# Mutations in a minibinder against bacterial dihydropteroate synthase

The starting design was an 87-residue helical minibinder that laid its second and third helices against bacterial dihydropteroate synthase, an enzyme of folate synthesis. All structures and binding effects described here were computed, and none has been tested experimentally.

Target sequence: MNRRWEAAGRPLIADAVPKVMGIVNVTPDSFSDGGRWFSIEAAVEHALKLVEEGADILDVGGESTRPGSEIVPAAEEIRRVVPVIEQLAAATSVPISIDTMKPEVAREATRAGACIINDVSGLRDEETARVAVESGAAVVVMHMQGTPQTMQDAPRYDDVVEEVLAYLAERVDWCTNVMGIPRERIAIDPGIGFGKTYEHHLELLRNLGRFGTLECAMLLGVSRKGMLKTMTGRGLDQRLAASVVCSLAGCTLGAQVVRVHDVGPMVDAIKVWNLVRGWGTDDV

Starting binder sequence: DPDVEKFKKMLDEIEELLKKPNFKELKEKIRKLLEKWRKEFMKSAKKKVENGEFEKDPKLLQQFKDLWYRALKLFKMYFGKKAAADQ

Structure prediction before any mutation:
């Protein structure tokens, strides 16, 4: 079952083959002019490598959403991401996503050439939703309990699958019926790594197919996350195989976009699986 | 700066190859040259940032910026020709 996902009439998902969203983090740099320039150009160079490896989408972020990460002012976030997005839009036709919770950043990023707003807060800020309406951008609506600063402080659910499903159903309803964002521009994300325990994550992954009832495209981001250390005992630099396998498993359960650091290996895994197994043949 | 001349010469070669009509035969060679250029350019730029050379010589920083923007145009040509060839 292929859910549509599009930005300003441009299809982001056109067939059953899962799409690969490559992560582009614009990290803090030195305070010198050369250091600032280098940080921006390094992010662009990295993104161009991801395009060559087969990324279908580039997700650009200037503020970390990891637990306890530093808050970056909107003006600084803009200074980080806008030059990257401008250069990528000039260099490639691959769709560009802006990873932000701030409407000012979303507005400047979409003006610079981004066509997807990836908001870990579930598009809670009405002004960010207005940017999506005005620009025609696609949106990713993610579940998170709490904020990046508080989300690991004793996350609690009576039934994590039902509660995340209900949250996303409410956010999708708000986007469509209150803000006028067509369902075809909405992708949902259950928010693996955002305000959940290991046991919550495992339950969500085992039940990922339930999110198909929302009739939106689904994005899954599990790459390099802490639950993979719990599953395998392996440290951050040794999580490639686990990241690819977990992402691939999600694709077999209905994820149509996987957000990954390691694009080449993920593209290879999808190609092999497509040839050997397929994603949903007419045989069903 | 000898790095500036080296990187310019490499881009001259890449541009000449991209202009030839036999892209399908040259695709892998162009890809490898672009990859080599990116890797060496970034290594050089990183070292110059770490050594404070761009602060000491703003003209050098501008030369590196100019080389990078030229390279972006060549990346665009490559990706465009690759997409057409892959059809």
């Amino acid at each position: 079952m292929n859910r549509r996902w599009e930005a300003a009439g441009r299809p982001l998902i056109a067939d059953a083959v899962p799409k690969v969203m490559g992560i582009v983090n614009v990290t803090p740099d030195s305070f010198s002019d050369g250091g600032r320039w280098f940080s921006i150009e390094a992010a662009v160079e990295h993104a161009l490598k991801l395009v060559e490896e087969g990324a279908d989408i580039l997700d650009v972020g200037g503020e970390s959403t990891r637990p306890g990460s530093e808050i970056v002012p909107a003006a600084e976030e803009i200074r980080r991401v806008v030059p990257v997005i401008e250069q990528l839009a000039a260099a490639t036709s691959v769709p560009i996503s802006i990873d932000t919770m701030k409407p000012e950043v979303a507005r400047e990023a979409t003006r610079a050439g981004a066509c997807i707003i990836n908001d870990v807060s579930g598009l809670r800020d009405e002004e960010t939703a207005r940017v999506a309406v005005e620009s025609g951008a696609a949106v990713v609506v993610m579940h998170m309990q709490g904020t990046p600063q508080t989300m690991q402080d004793a996350p609690r659910y009576d039934d994590v699958v039902e509660e995340v499903l209900a949250y996303l159903a409410e956010r999708v309803d708000w986007c469509t019926n209150v803000m006028g964002i067509p369902r075809e521009r909405i992708a949902i994300d259950p928010g693996i790594g955002f305000g959940k325990t290991y046991e919550h994550h495992l339950e969500l992954l085992r039940n990922l197919g339930r999110f198909g009832t929302l009739e939106c495209a689904m994005l899954l981001g599990v790459s390099r996350k802490g639950m993979l250390k719990t599953m395998t005992g392996r440290g951050l630099d040794q999580r490639l195989a686990a990241s690819v396998v977990c992402s691939l498993a999600g694709c077999t359960l209905g994820a149509q976009v996987v957000r990954v650091h390691d694009v080449g290996p993920m593209v290879d895994a999808i190609k092999v699986w497509n040839l050997v197994r397929g994603w949903g043949t007419d045989d069903v | 700066d000898p790095d500036v001349e080296k990187f310019k010469k490499m881009l001259d070669e890449i541009e000449e190859l991209l202009k030839k009509p036999n892209f399908k035969e040259l695709k892998e060679k162009i890809r490898k040259l672009l990859e080599k250029w990116r890797k060496e350019f970034m290594k050089s730029a990183k070292k110059k940032v770490e050594n404070g050379e761009f602060e000491k010589d703003p003209k050098l920083l501008q030369q590196f910026k100019d080389l990078w923007y030229r390279a972006l145009k060549l990346f665009k040509m490559y990706f465009g020709k690759k997409a057409a060839a892959d059809q």

The site was mostly helical. At one end, the target's Trp37 and Phe38 met the binder's second helix, the following loop and the start of its third helix. Further along, the binder faced the target's acidic Glu41, Glu45 and Glu52, nonpolar Val44, Leu48 and Val51, and a neighboring helix carrying Gln87 and Ala91. A script chose the mutations, and each candidate was built from the running best and compared with it.

## Tyr78→Asp

Replacing the binder's Tyr78 with aspartate left the modeled likelihood of binding about the same. The third-helix tyrosine had packed against and hydrogen-bonded to the target's Glu52, whereas aspartate made no lasting contact. Around that glutamate, the binder's Arg31 lost its packing and its Glu35 brought a like charge close, but its Arg38 formed a new salt bridge that may have compensated. The starting design remained the running best.

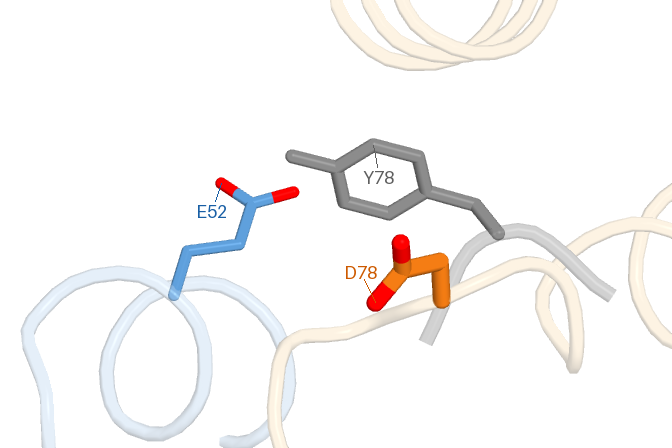
Tyr78→Asp near the target's Glu52, with the old side chain in gray, the new one in orange and target residues in blue. Here and below, any dashes link polar atoms that lie close in one sampled model; the description keeps to bonds found in a majority of the models.

## Arg38→His

With histidine in place of Arg38, the binder was far less likely to bind, by the model. This second-helix arginine had packed on the target's Glu45 and formed a salt bridge with it. Histidine, shorter and mostly uncharged at neutral pH, kept only the packing, and the binder's Leu61 also lost touch with the target's Asp33. The missing charge pair was the likeliest cause, and arginine was retained.

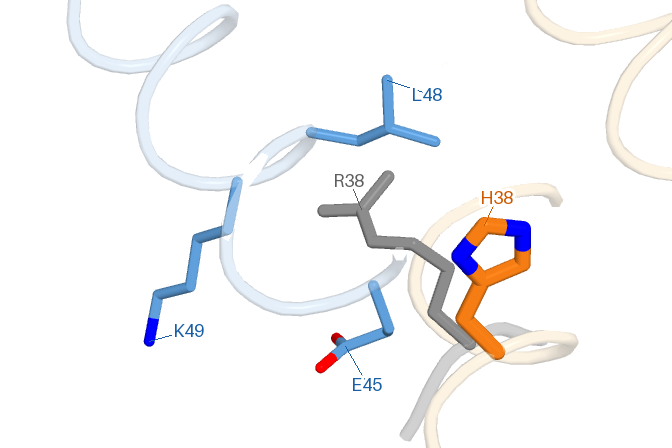
Arg38→His with the target's Glu45, Leu48 and Lys49.

## Ala45→Ser

The model rated the Ala45→Ser candidate more likely to bind. In the binder's second helix, alanine had touched the target's Trp37 and Phe38. Serine kept the Phe38 contact and hydrogen-bonded to the target's Glu41, suggesting that a small hydroxyl suited this boundary between aromatic and acidic surface.

Other contacts shifted too. The binder's Trp68 lost its own hydrogen bond to Glu41 and settled against Trp37, while its Phe41 and Leu72 gained packing on the target's Glu41 and Ala91, respectively. The binder's Glu55 lost a hydrogen bond to the target's Ser32. This candidate became the running best.

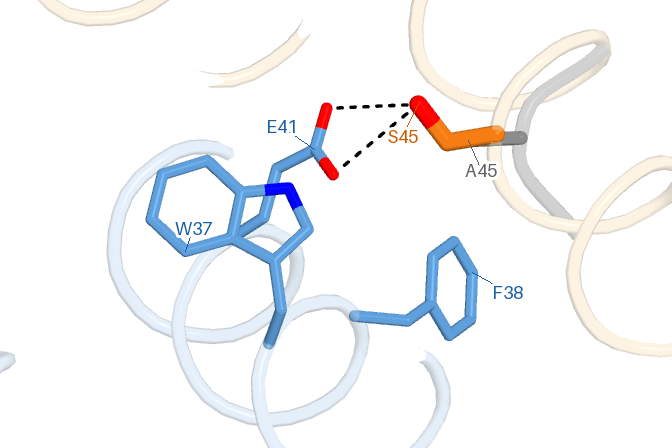
Ala45→Ser with the target's Trp37, Phe38 and Glu41.

## Arg38→Tyr and Tyr69→Gln

Combining Arg38→Tyr with Tyr69→Gln made binding far less likely in the model. The binder could not be placed reliably, so its new contacts were unknown. Tyrosine could not reproduce the arginine's salt bridge to the target's Glu45, and glutamine removed a third-helix ring that had rested on the target's Trp37 and Gln87. Either loss could have contributed, and both mutations were dropped.

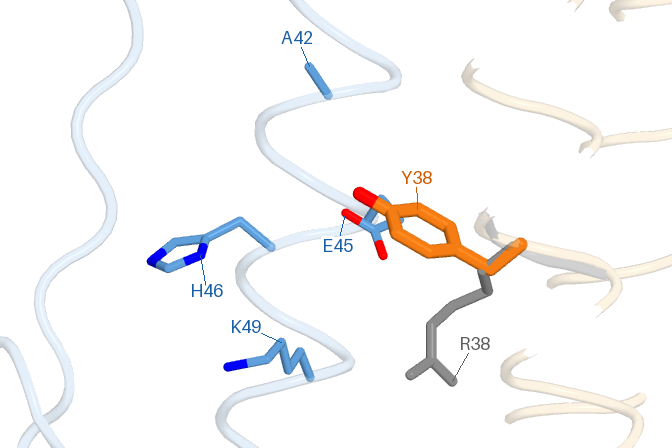
Arg38→Tyr, laid onto the earlier design's pose, with the target's Ala42, Glu45, His46 and Lys49.

## Lys46→Leu and Val49→Phe

The candidate carrying Lys46→Leu and Val49→Phe was predicted to be less likely to bind. Both positions lay in the binder's second helix. Leucine packed on the target's Phe38, as lysine had. Valine had touched the target's Gly35 and Phe38, but the larger phenylalanine left Phe38 and lay against Ser30, Gly34 and Gly35. The ring may have fitted poorly where valine sat, although the two effects were not separated. Neither mutation was kept.

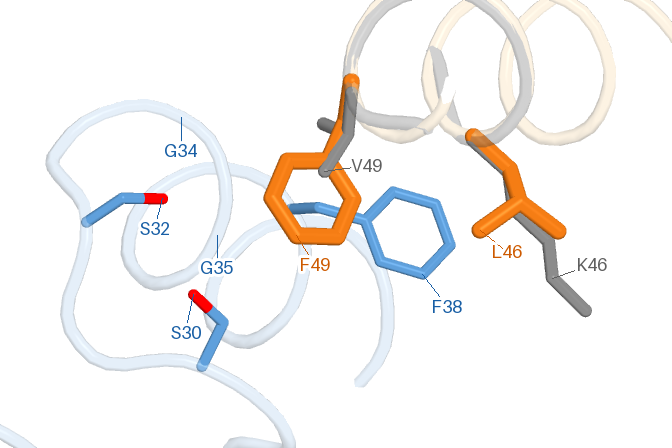
Val49→Phe and Lys46→Leu with the target's Ser30, Ser32, Gly34, Gly35 and Phe38.

## Glu55→Gln and Phe75→Leu

Glu55→Gln together with Phe75→Leu lowered the computed likelihood of binding. The binder's loop glutamate had touched the target's Ser32 and hydrogen-bonded to the backbone of Gly34, while neutral glutamine held neither contact. In the third helix, leucine still met the target's Leu48, though with a smaller side chain.

The binder's Arg31 and Tyr78 also lost their packing and hydrogen bond, respectively, with the target's Glu52, and its Lys76 lost a backbone hydrogen bond to the target's Ala91. The interface thus appeared to loosen at both ends, and the pair was discarded.

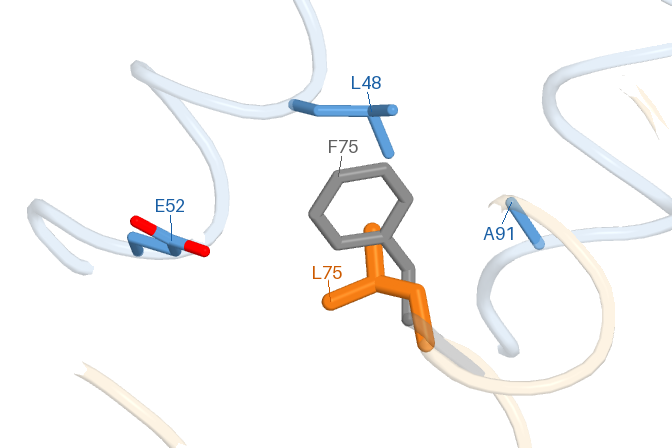
Phe75→Leu with the target's Leu48, Glu52 and Ala91.

## Asp57→Asn and Phe64→Tyr

By the model, Asp57→Asn with Phe64→Tyr gave a binder more likely to bind. Neither the loop position 57 nor the third-helix position 64 contacted the target consistently, before or after; Phe64 had touched the target's Trp37 in the starting design but no longer did so steadily. Contacts therefore did not explain the gain. Removing a negative charge from a binder facing an acidic site might have helped, but this was not isolated. Both mutations entered the running best.

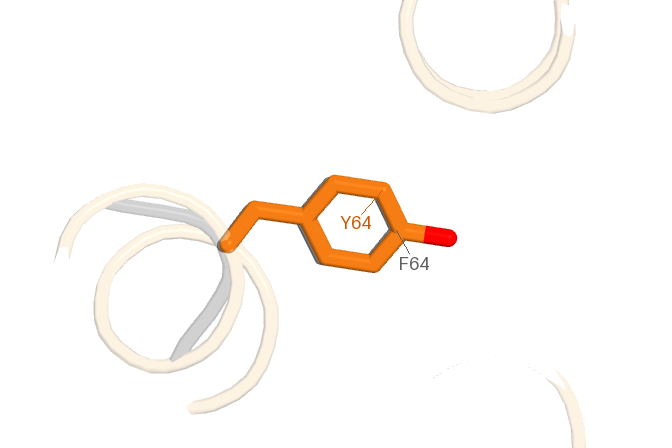
Phe64→Tyr, with no target residue close enough to be drawn.

## Leu61→Phe and Gly80→Asp

Introducing Leu61→Phe and Gly80→Asp raised the predicted likelihood of binding. Early in the binder's third helix, phenylalanine covered the same target residues as leucine, Asp33, Gly34 and Trp37, and its flat ring may have fitted them more closely. Near the other end, aspartate grazed the target's Ser93, where glycine had made no stable contact; replacing flexible glycine might also have steadied the helix.

The binder's Lys76 gained packing on the target's Thr92 and lost a hydrogen bond to the backbone of Ala89. Neither mutation could be credited alone, and both were carried forward.

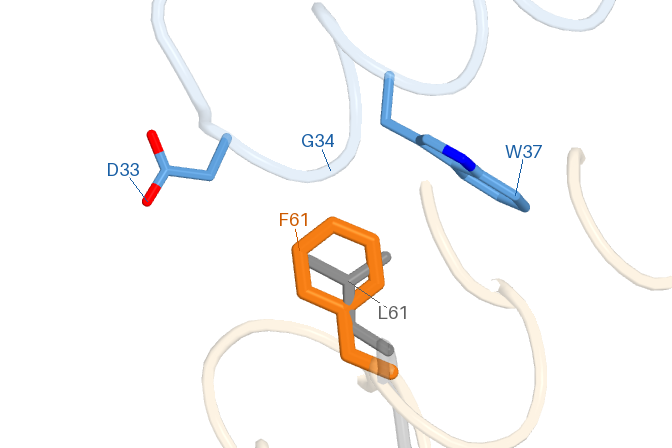
Leu61→Phe with the target's Asp33, Gly34 and Trp37.

## Leu72→Thr and Phe75→Tyr

Binding became less likely, in the model, when Leu72→Thr was paired with Phe75→Tyr in the binder's third helix. Leucine had packed on the target's Gln87 and Ala91, but the shorter threonine only brushed Gln87, Ala90 and Ala91. Tyrosine preserved the contact with the target's Leu48 while adding a hydroxyl beside that nonpolar residue. The binder's Arg38 also lost packing on the target's Lys49. Thinner hydrophobic packing was a plausible explanation, and the running best was unchanged.

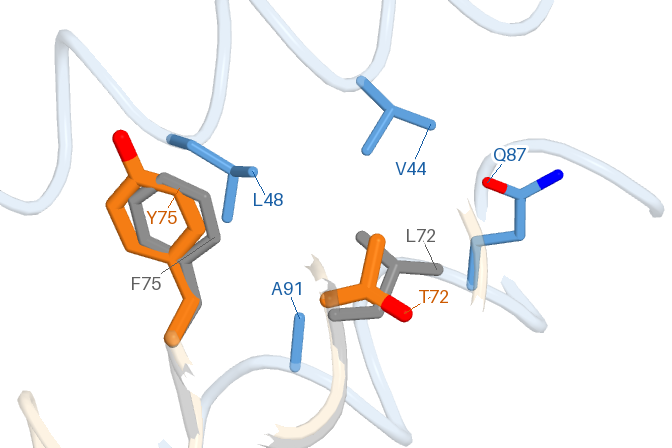
Leu72→Thr and Phe75→Tyr with the target's Val44, Leu48, Gln87 and Ala91.

## Asp80→Glu and Lys82→Glu

The Asp80→Glu and Lys82→Glu candidate was less likely to bind, according to the model. Late in the binder's third helix, Lys82 had formed a salt bridge with the target's Glu52. Reversing its charge removed that pairing, and Glu80 lost the light contact with the target's Ser93.

The binder's Arg38 gained a salt bridge to Glu52 and its Phe79 reached the target's Leu48, but the binder's Arg31, Arg38 and Lys76 lost packing on the target's Glu52, Lys49 and Thr92, respectively. Added negative charge probably suited this acidic surface poorly. The pair was not adopted.

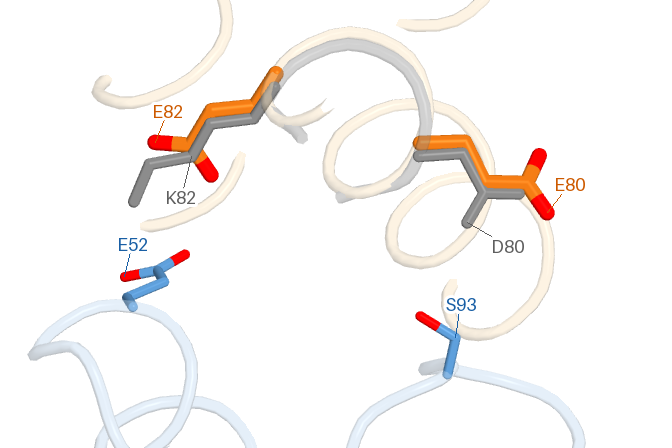
Lys82→Glu and Asp80→Glu with the target's Glu52 and Ser93.

## Lys65→Trp and Lys82→Asn

Lys65→Trp with Lys82→Asn left the binder far less likely to bind, as modeled. No dependable binding pose emerged. The two third-helix lysines had served opposite ends of the site, Lys65 lying against the target's Trp37 and Lys82 pairing with its Glu52. Crowding by the bulky tryptophan or the loss of positive charge could have been responsible. Both lysines were retained.

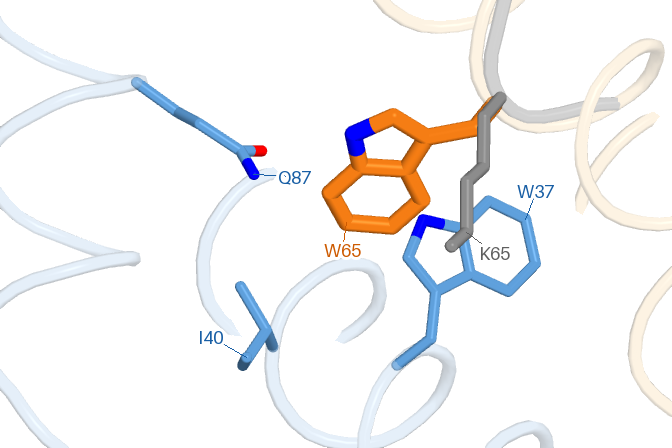
Lys65→Trp, laid onto the earlier design's pose, with the target's Trp37, Ile40 and Gln87.

## Lys46→Trp and Tyr64→Phe

The predicted chance of binding was essentially unchanged by Lys46→Trp and Tyr64→Phe. The binder's new tryptophan packed on the target's Phe38 just as lysine had, and position 64 remained without a stable target contact. Unless the effects canceled, neither the larger ring at 46 nor the hydroxyl at 64 mattered much. The running best stayed in place.

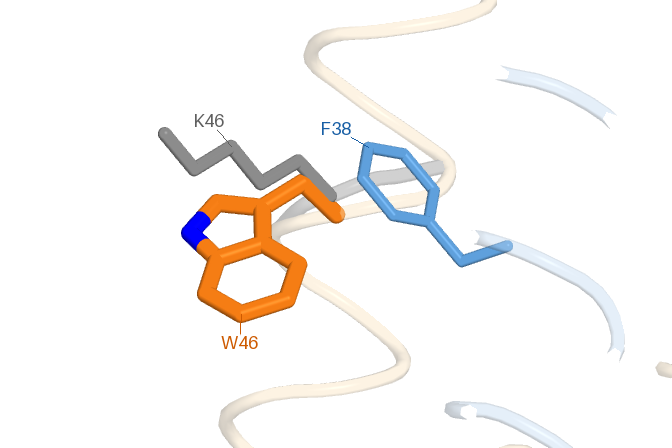
Lys46→Trp with the target's Phe38.

## Arg38→Asp and Phe79→His

For Arg38→Asp combined with Phe79→His, the model judged binding far less likely. The complex was too uncertain for contacts to be assigned. The binder's Arg38 had paired with the target's Glu45 and packed on its Lys49, and aspartate would have put a like charge near that glutamate. Histidine also made the third-helix ring that had covered the target's Val51 and Glu52 more polar. The result agreed with the other Arg38 replacements, although a contribution from His79 could not be excluded. Neither mutation was kept.

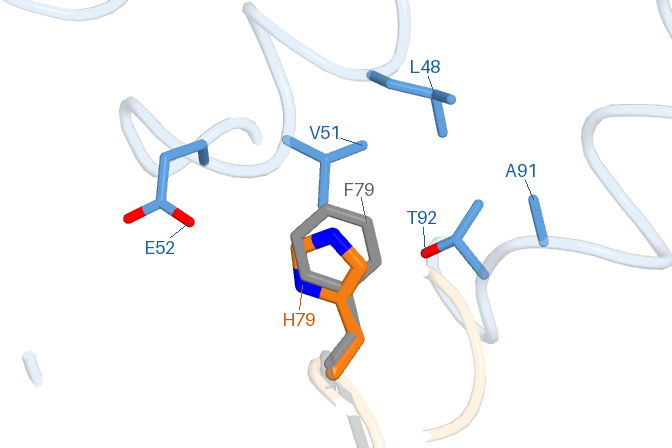
Phe79→His, laid onto the earlier design's pose, with the target's Leu48, Val51, Glu52, Ala91 and Thr92.

## Phe41→Tyr and Tyr64→Met

A binder with Phe41→Tyr and Tyr64→Met was about as likely to bind as the running best, by the model. Its second-helix phenylalanine had only skimmed the target's Glu41, whereas tyrosine packed against it and donated a hydrogen bond. Met64, like the tyrosine it replaced, made no persistent target contact. The new bond brought no evident net benefit, perhaps because it only replaced bonds to water. These mutations were not carried forward.

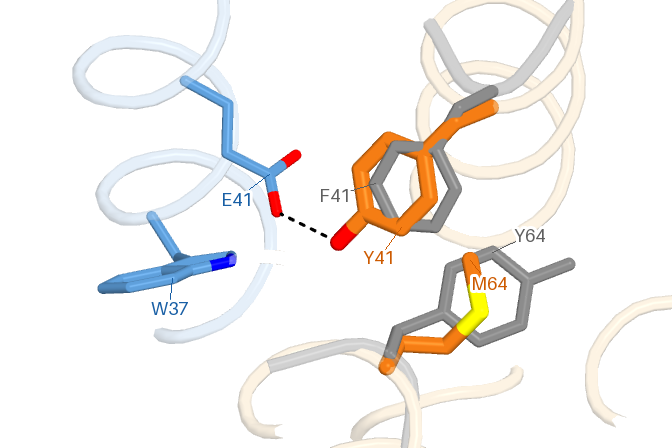
Phe41→Tyr and Tyr64→Met with the target's Trp37 and Glu41.

## Lys46→Phe

On its own, Lys46→Phe made no appreciable difference to the modeled likelihood of binding. Phenylalanine at this binder position packed on the target's Phe38, as lysine, leucine and tryptophan all had. The nonpolar stem of lysine apparently sufficed. This tolerance also suggested, without proving it, that Val49→Phe had caused the decline seen alongside Lys46→Leu. Lysine was retained.

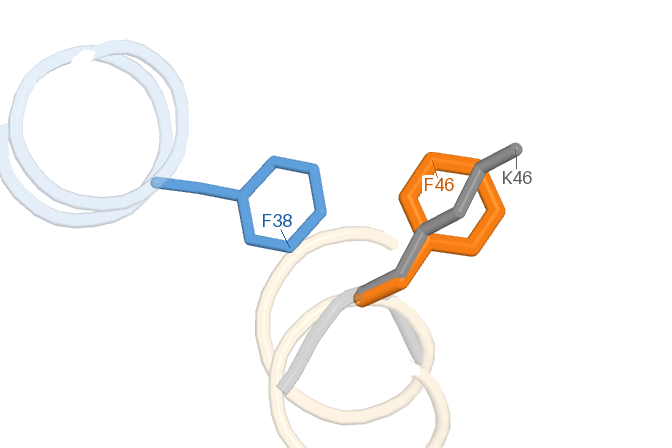
Lys46→Phe with the target's Phe38.

## The resulting design

The overall best design carried Ala45→Ser, Asp57→Asn, Leu61→Phe, Phe64→Tyr and Gly80→Asp. The model placed its interface with confidence and rated it far more likely to bind than the starting design.

Final binder sequence: DPDVEKFKKMLDEIEELLKKPNFKELKEKIRKLLEKWRKEFMKSSKKKVENGEFEKNPKLFQQYKDLWYRALKLFKMYFDKKAAADQ

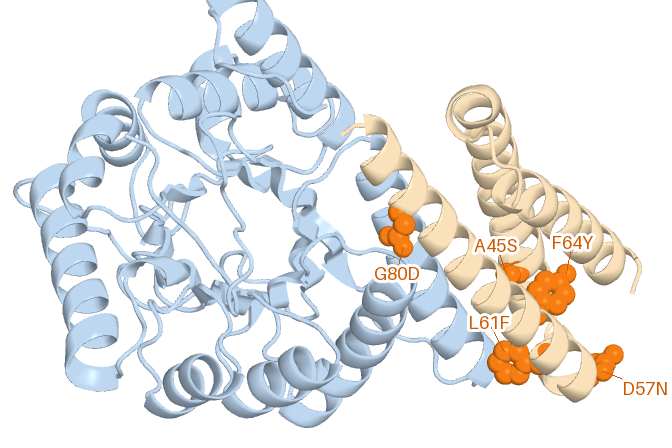
The final complex, with the target in pale blue, the binder in pale orange and side chains that differ from the start as orange spheres.

## What the predictions favored

The predictions favored positive binder residues facing the target's glutamates, most clearly Arg38 against Glu45 and, on evidence from paired mutations, Lys82 against Glu52. They also favored a small hydrogen-bond donor, the binder's Ser45, beside the target's Glu41.

Around the target's Trp37 and Phe38, the best design packed Met42, Val49, Phe61, Lys65 and Trp68, with its Glu55 bonding to the target's Gly34 backbone. Further along, it used nonpolar Leu72, Phe75 and Phe79 against the target's Ala91, Leu48 and Val51, respectively. The binder's Met42 and Trp68 were never varied, so only their contacts supported them. Binder positions 46 and 64 appeared tolerant, and hydrogen bonds from positions 41 and 78 had no clear net value.

Above all, the predictions argued against replacing the binder's Arg38. More tentatively, because these mutations came in pairs, they disfavored bulky rings at binder positions 49 and 65, smaller or more polar side chains at 72, 75 and 79, and loss of the charge at 55 or 82.